# Designing a minibinder against Moraxella peptidase M15

The target is peptidase M15 from Moraxella, possibly just one domain: MNNVKLSNNFWLSELTVSQTAARHGIDNTPSTAELNNLKESCENLWQPVREILGKPMLISSGYRSPTVNARVGGSRTSAHCYGYAIDFTCPSFGTPAEIARFLSKELPKRGILYDQIIMEFGRWVHLSYKAPDGRQRKMIFDIT

The starting binder has 90 residues: QFFKNLELTFGKQFPGYELRLIPVPVEDLDEEEKEEGYVDQAIDIASVAADALEEGLSLEEVNERIEELLSSEEIRKKFKKVELRPRKKQ

Computed backbone of the complex, before any changes:
Amino acid sequence: MNNVKLSNNFWLSELTVSQTAARHGIDNTPSTAELNNLKESCENLWQPVREILGKPMLISSGYRSPTVNARVGGSRTSAHCYGYAIDFTCPSFGTPAEIARFLSKELPKRGILYDQIIMEFGRWVHLSYKAPDGRQRKMIFDIT
Amino acid sequence: QFFKNLELTFGKQFPGYELRLIPVPVEDLDEEEKEEGYVDQAIDIASVAADALEEGLSLEEVNERIEELLSSEEIRKKFKKVELRPRKKQ
């Protein structure tokens, strides 16, 4: 698949990054439906967050194909499988805890909708735009 | 202790309730069930419980939805017990 620019700061290649796919030679190319979801999530959430943080976001996981998801033992309803979630750090801005707390306060102030902000093991932030059913629940969890 | 902070943050959003997550012992997990997939499953469990509570379902109904989720082989491999229960005051 050709690398596509989805917003000012995000390319398809970084939104489809998967260490598991690379390690096992698995194709992690999104279908048209998941690509459209990645565009929507990028335009309405991840790009605005990038602008709010003002610093580069380092993505470790984005879209997961069904095969990649099975390999990591992920949920069949994971937002990653729909193109609605990324896991990232932003070391120039702060720790994952600081990022999660900051976004939980800033996104409502700016009317920016999201589904989940989750700090994972104190090492990265999970940021999702929609649940698989399209809801934007504004759930905030700390998984450590 | 593994999901202590998830239980705490869930309890802040739902003060009358306690979500308990008891993982399978670490030695029983294979390499493909690493942190990434484990986190996904914990997120799903917490999300199902939160949704059901916001819909106004009873504790019994919430635990029924959690049990439906746990019928998945992938989740059963990671969690020995998952339970939503009333919080007792100290």

The binder's first helix lies across a site that includes target Arg64, the Gly73 to Ser78 loop, Ile118 and Phe121. Its first strand runs beside the target's C-terminal strand, Met139 to Thr144. Every structure and binding effect here is a model's computed estimate, and nothing has been measured.

Each candidate swaps binder residues in the working design, meaning the best so far, and is compared with it.

## 1. Asn5Gln and Glu36Gln

Together these swaps appear detrimental to predicted binding. Binder Asn5 hydrogen-bonds to target Thr144, while Glu36 hydrogen-bonds to target Ser61 and forms a salt bridge with Arg64. Losing that charge could matter, but the candidate has no reliable pose and neither swap can be singled out.

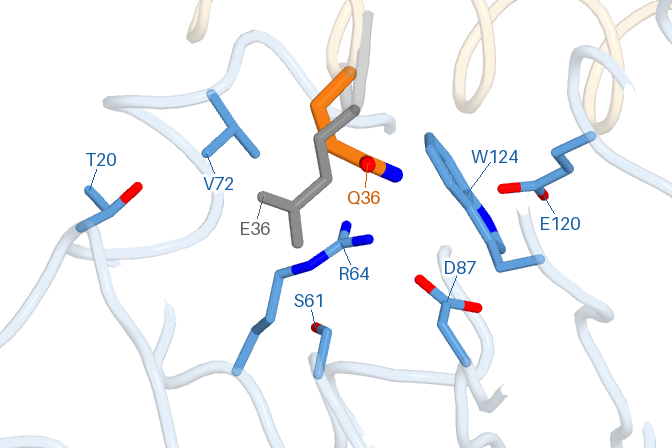
Glu36Gln near target Ser61, Arg64 and Asp87, with the old side chain gray, the new one orange and target residues blue. The close-ups each come from a single predicted structure, whose polar contacts are dashed; the text follows the consensus of the predictions, so the two can differ.

## 2. Phe2Val and Leu6Val

The predicted outcome is a large gain in binding. Binder position 2 leaves target Phe121, and position 6 gives up its packing on target Phe141 and Ile143 and its backbone bond to Asp142. Binder Leu8 now packs on Phe141, and Thr9 pairs backbones with Asp142. I infer that the smaller side chains let the strand settle into a better register. This becomes the working design.

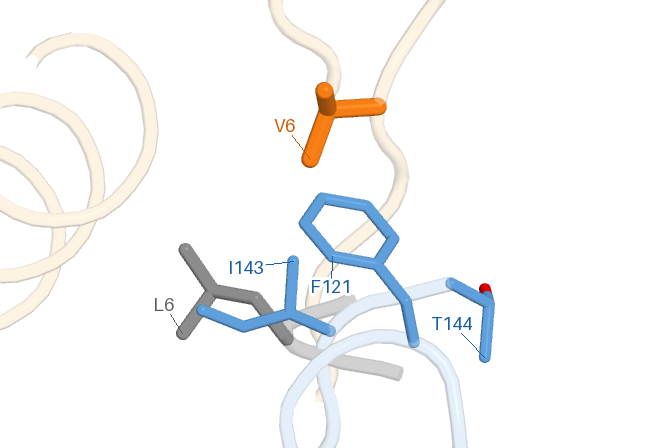
Leu6Val beside target Phe121, Ile143 and Thr144, with the old binder overlaid on the new pose.

## 3. Asp40Tyr and Asp44Glu

With these swaps, recognition of the target is expected to deteriorate sharply. Binder Asp40 forms a salt bridge with target Arg64 and hydrogen-bonds to Ser78 and the Ser75 backbone, while Asp44 bonds to target Thr77. Larger side chains may not fit this polar loop, though no dependable pose emerges to confirm it.

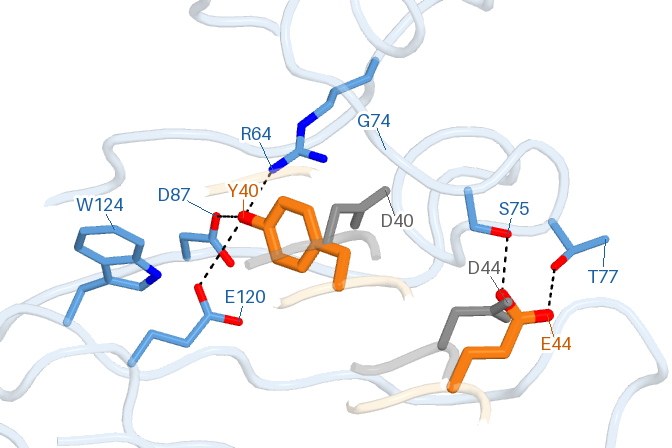
Asp40Tyr and Asp44Glu near target Arg64, Ser75 and Thr77.

## 4. Leu8Phe and Ile43Val

Modelled association with the target is disfavored relative to the working design. Binder Leu8 rests on target Phe141 and Ile143, whereas phenylalanine contacts Phe121 instead. Shortening binder Ile43 keeps target Ile118 but loses His126. Either loss of packing could be responsible.

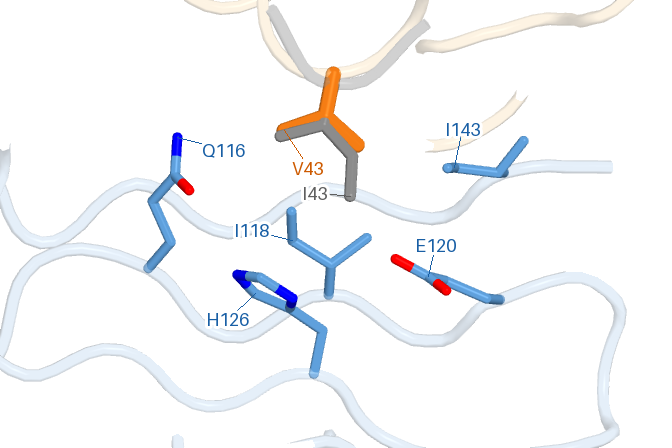
Ile43Val among target Ile118, His126 and Ile143.

## 5. Gly11Ser and Gln13Val

The model says this pair weakens the interface. Binder Gly11 makes a backbone hydrogen bond with target Ile140, which serine only grazes. Binder Val13 packs on target Phe141 but loses glutamine's bond to the Lys138 backbone. The new packing apparently cannot offset the lost bonds.

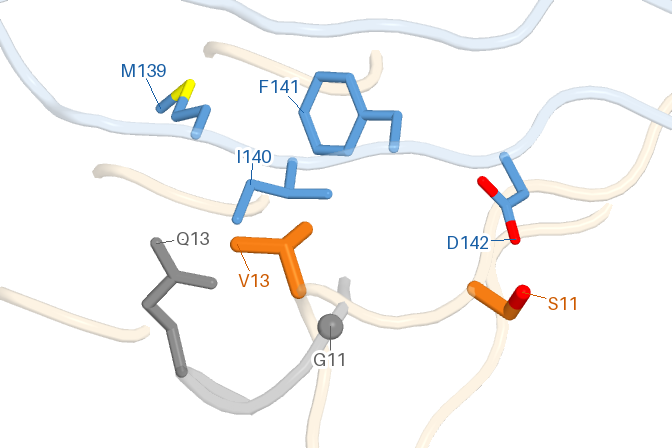
Gly11Ser and Gln13Val along target Met139 to Asp142, with the old binder overlaid on the new pose.

## 6. Thr9Leu and Ala46Leu

These swaps appear highly detrimental to predicted binding. Binder position 9 loses its backbone pairing with target Asp142, while Leu46 adds target Ile143 to alanine's contact with Phe141. Threonine favors strands more than leucine does, and bulk at 46 might crowd the pairing, so either could be the cause.

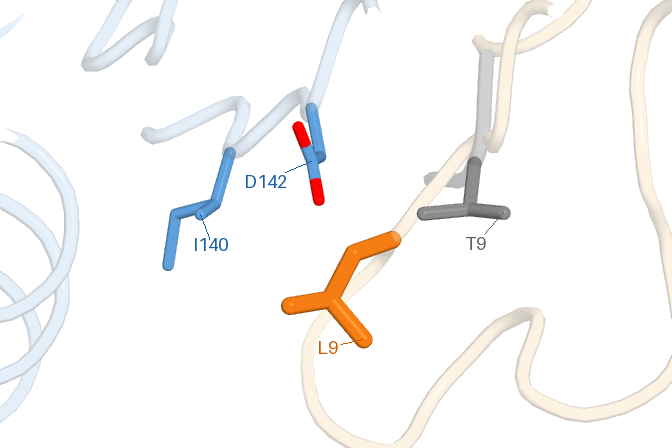
Thr9Leu beside target Ile140 and Asp142.

## 7. Asp40Phe and Asp51Glu

The computed outcome is a large loss of binding, with no trustworthy pose. Phenylalanine cannot supply binder Asp40's charge or side-chain hydrogen bonds. Binder Asp51 forms salt bridges with target Arg135 and Arg137, and glutamate keeps that charge, so I suspect position 40 more, without proof.

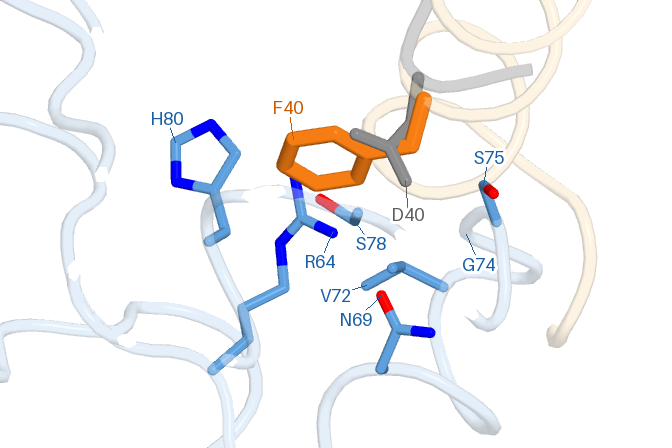
Asp40Phe near target Arg64, Ser75 and Ser78, with the candidate overlaid on the earlier pose.

## 8. Val6Leu and Val39Ile

Should both swaps be made, predicted recognition will deteriorate greatly. Binder Leu6 reclaims target Phe141, Ile143 and the Asp142 backbone, and binder Leu8 and Ala50 lose Phe141. Binder Ile39 adds target Trp124 to valine's contacts with Glu120 and Phe121. The return of the old strand arrangement looks the likelier problem.

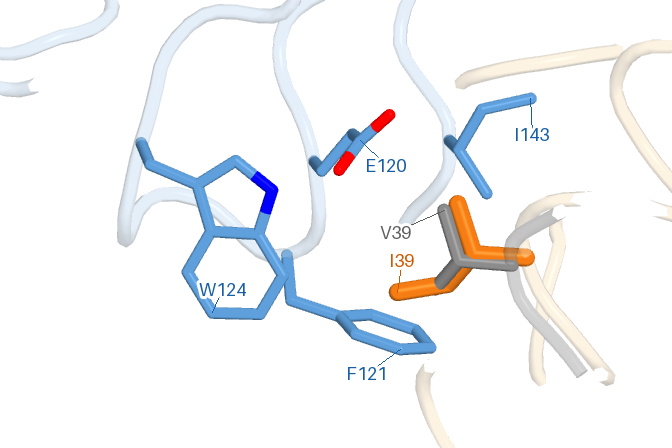
Val39Ile among target Glu120, Phe121 and Trp124.

## 9. Asp40Lys

For the binder carrying Asp40Lys, computed association is strongly disfavored. Lysine finds salt bridges with target Asp87 and Glu120 and hydrogen bonds with His80 and His126. However, it puts positive charge beside target Arg64 and drops the bonds to Ser75 and Ser78. As with the aromatic replacements, losing the aspartate's network seems costly, and here the new contacts do not compensate.

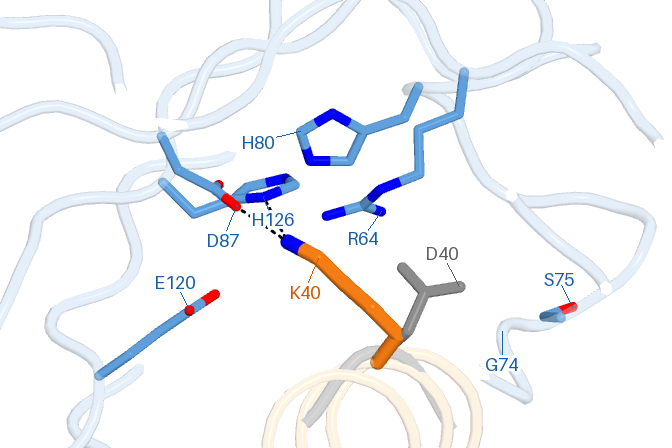
Asp40Lys among target Arg64, His80, Asp87, Glu120 and His126.

## 10. Gly16Asp

The model says Gly16Asp strengthens the interface. Neither residue makes a steady target contact. Elsewhere, binder Gln13 gains a bond to the target Ile140 backbone, and Phe3 leaves target Phe121. Replacing a flexible glycine may steady the binder's loop, but the contacts offer no direct explanation. This is the new working design.

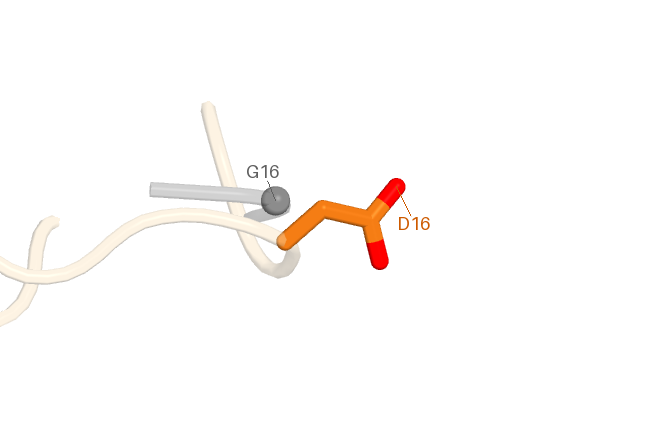
Gly16Asp, with no target residue close enough to draw.

## 11. Glu35Ile

Glu35Ile appears inconsequential for predicted binding. The binder trades a salt bridge with target Arg123 for packing on Phe121, which suggests that either kind of contact serves here. The working design keeps glutamate.

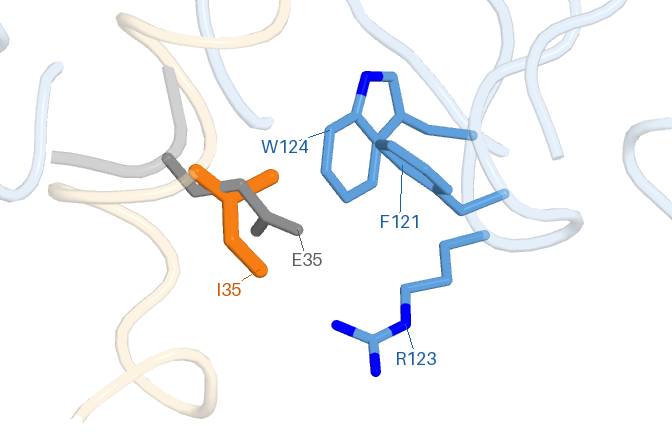
Glu35Ile beside target Phe121, Arg123 and Trp124.

## 12. Val6Leu

The predicted outcome of Val6Leu alone is a large loss of binding. Valine only brushes the target, while leucine packs on target Phe141 and Ile143 and pairs with Asp142. In exchange, binder Leu8 loses Phe141 and Glu7 loses its backbone bonds with target Thr144. Leucine seems to compete for Leu8's place and pull the strand out of register.

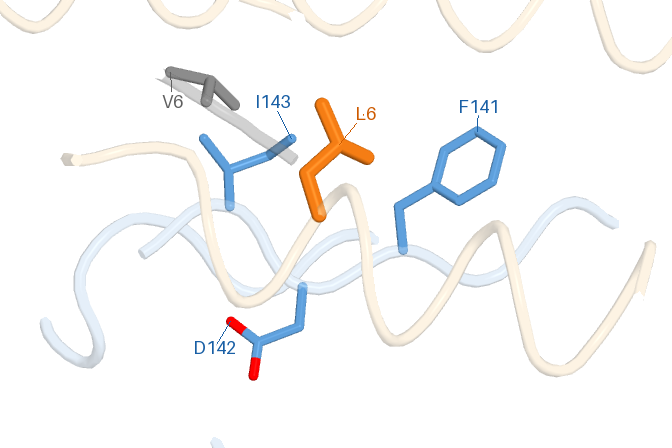
Val6Leu beside target Phe141, Asp142 and Ile143, with the old binder overlaid on the new pose.

## 13. Val2Phe

With Val2Phe, recognition is expected to deteriorate markedly. Valine has no steady contact, and the ring only skims target Phe121 and Thr144, yet binder Leu8 again loses target Phe141. Bulk here may also disturb the strand. Reversing either swap from candidate 2 is therefore costly by itself.

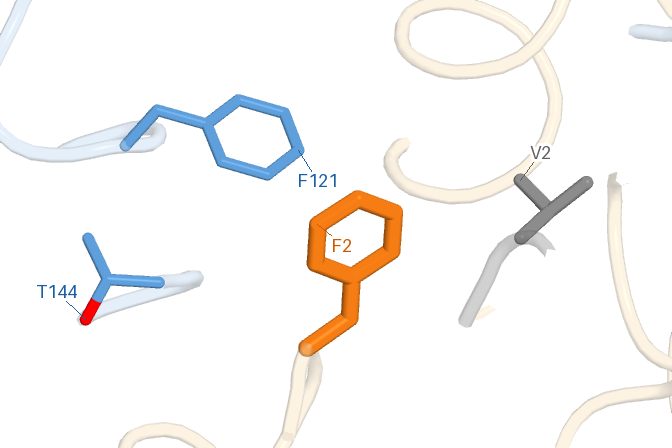
Val2Phe near target Phe121 and Thr144, with the old binder overlaid on the new pose.

## 14. Gln13Glu

For the binder carrying Gln13Glu, modelled association is disfavored. Glutamine hydrogen-bonds to the backbone of target Lys138 and Ile140, while glutamate holds no steady contact. Like valine earlier, it lacks an amide group to donate to backbone carbonyls, which probably explains the loss.

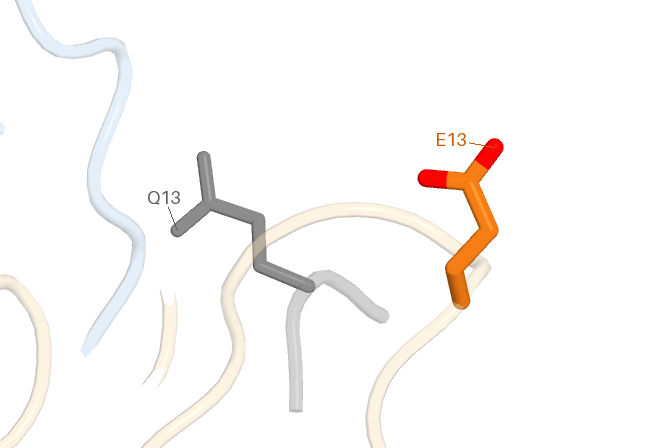
Gln13Glu, with the old binder overlaid on the new pose and no target residue close enough to draw.

## 15. Val6Leu and Leu29Gly

The model says this pair greatly weakens the interface. Binder position 29 has no steady target contact either way. Leu6 again takes target Phe141 from binder Leu8, and Glu7 lets go of target Thr144. Val6Leu does this alone, so we learn little about Leu29Gly.

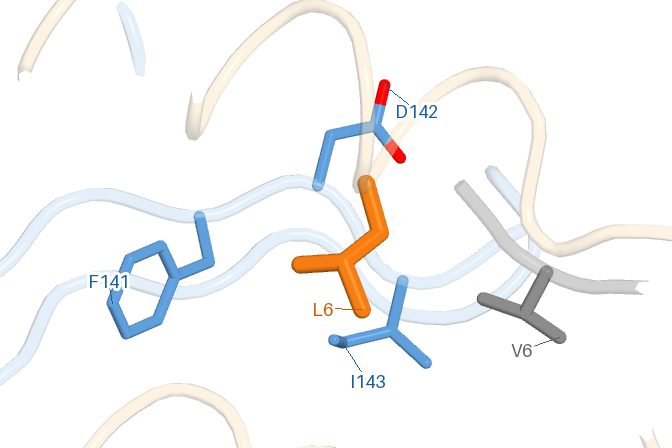
Val6Leu against target Phe141, Asp142 and Ile143, with the old binder overlaid on the new pose.

## 16. Leu8Ala and Asp44Met

These swaps appear very detrimental to predicted binding, and the pose becomes uncertain. Alanine removes most of the binder side chain covering target Phe141 and Ile143. Methionine is a poor substitute for binder Asp44's hydrogen bonds to target Ser75 and Thr77. Their separate costs are unknown.

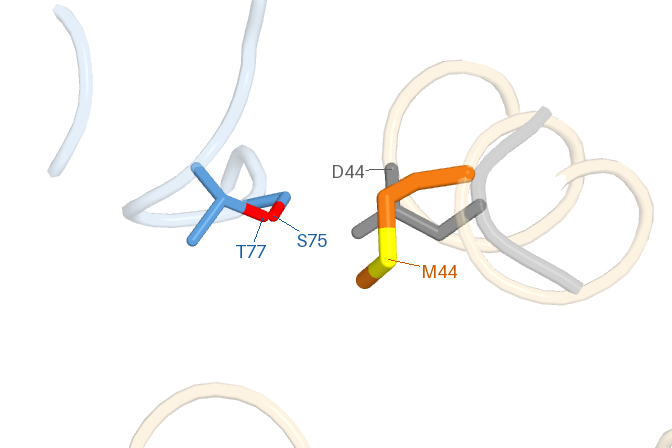
Asp44Met beside target Ser75 and Thr77.

## 17. Glu36Asp

The computed outcome is no real change in binding. The shorter acid still packs on target Val72 and sits near Asp87, but loses Ser61 and Arg64. That hydrogen bond and salt bridge therefore look dispensable, at least while the charge remains. The working design keeps Glu36.

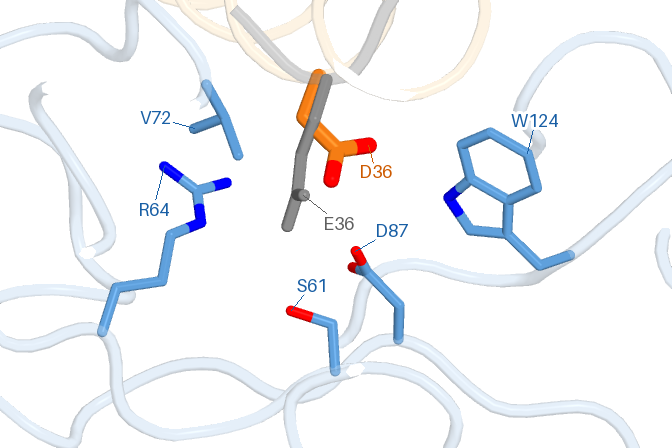
Glu36Asp near target Ser61, Arg64, Val72 and Asp87.

## 18. Glu7Leu

Should Glu7Leu be made, predicted recognition will deteriorate severely, leaving no convincing pose. Binder Glu7 bonds to target Thr144 through its backbone, which leucine could also do, so the contacts do not explain this. Perhaps another hydrophobic side chain upsets the strand's register.

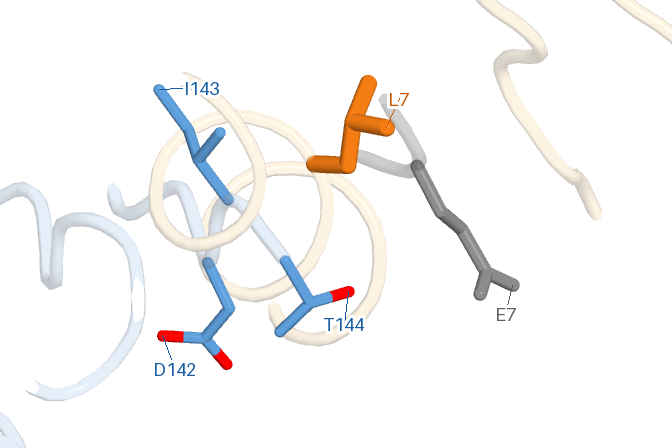
Glu7Leu near target Asp142, Ile143 and Thr144, with the candidate overlaid on the earlier pose.

## What the target wants

The best design is candidate 10, carrying Phe2Val, Leu6Val and Gly16Asp. It is predicted to bind far better than the start, with a confidently modelled interface: QVFKNVELTFGKQFPDYELRLIPVPVEDLDEEEKEEGYVDQAIDIASVAADALEEGLSLEEVNERIEELLSSEEIRKKFKKVELRPRKKQ

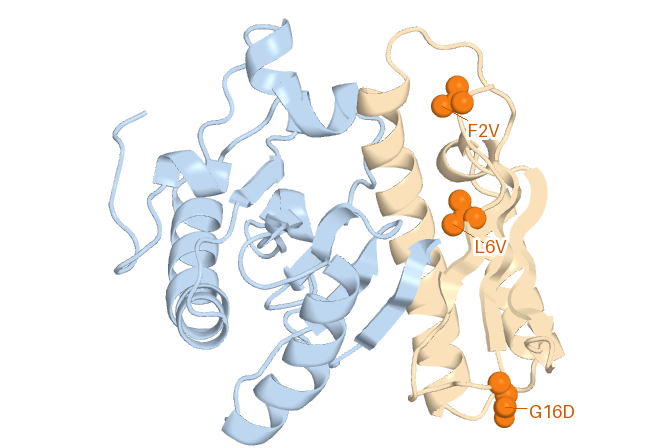
The final complex, with the target pale blue, the binder pale orange and the changed side chains as orange spheres.

The predictions favor a binder strand paired with the target's C-terminal strand. Binder Glu7 and Thr9 bond to target Thr144 and Asp142, Leu8 covers Phe141 and Ile143, and the Gln13 amide reaches the Lys138 and Ile140 backbone. Small valines at binder positions 2 and 6 seem to permit this arrangement, and aspartate is preferred to glycine at 16.

On the binder's helix, the predictions favor Asp40 facing target Arg64, Ser75 and Ser78. Binder Asp44 bonds to the same loop, Asp51 meets target Arg135 and Arg137, and Val39, Ile43, Ala46 and Ala50 supply nonpolar packing, although none of these is tested alone. Binder position 35 accepts glutamate or isoleucine, and 36 accepts either acid.

The predictions argue against phenylalanine at binder position 2, leucine at 6 or 7, glutamate at 13, and lysine or probably an aromatic at 40. Above all, avoid gaining contacts at one residue at the expense of the strand pairing or the Asp40 network.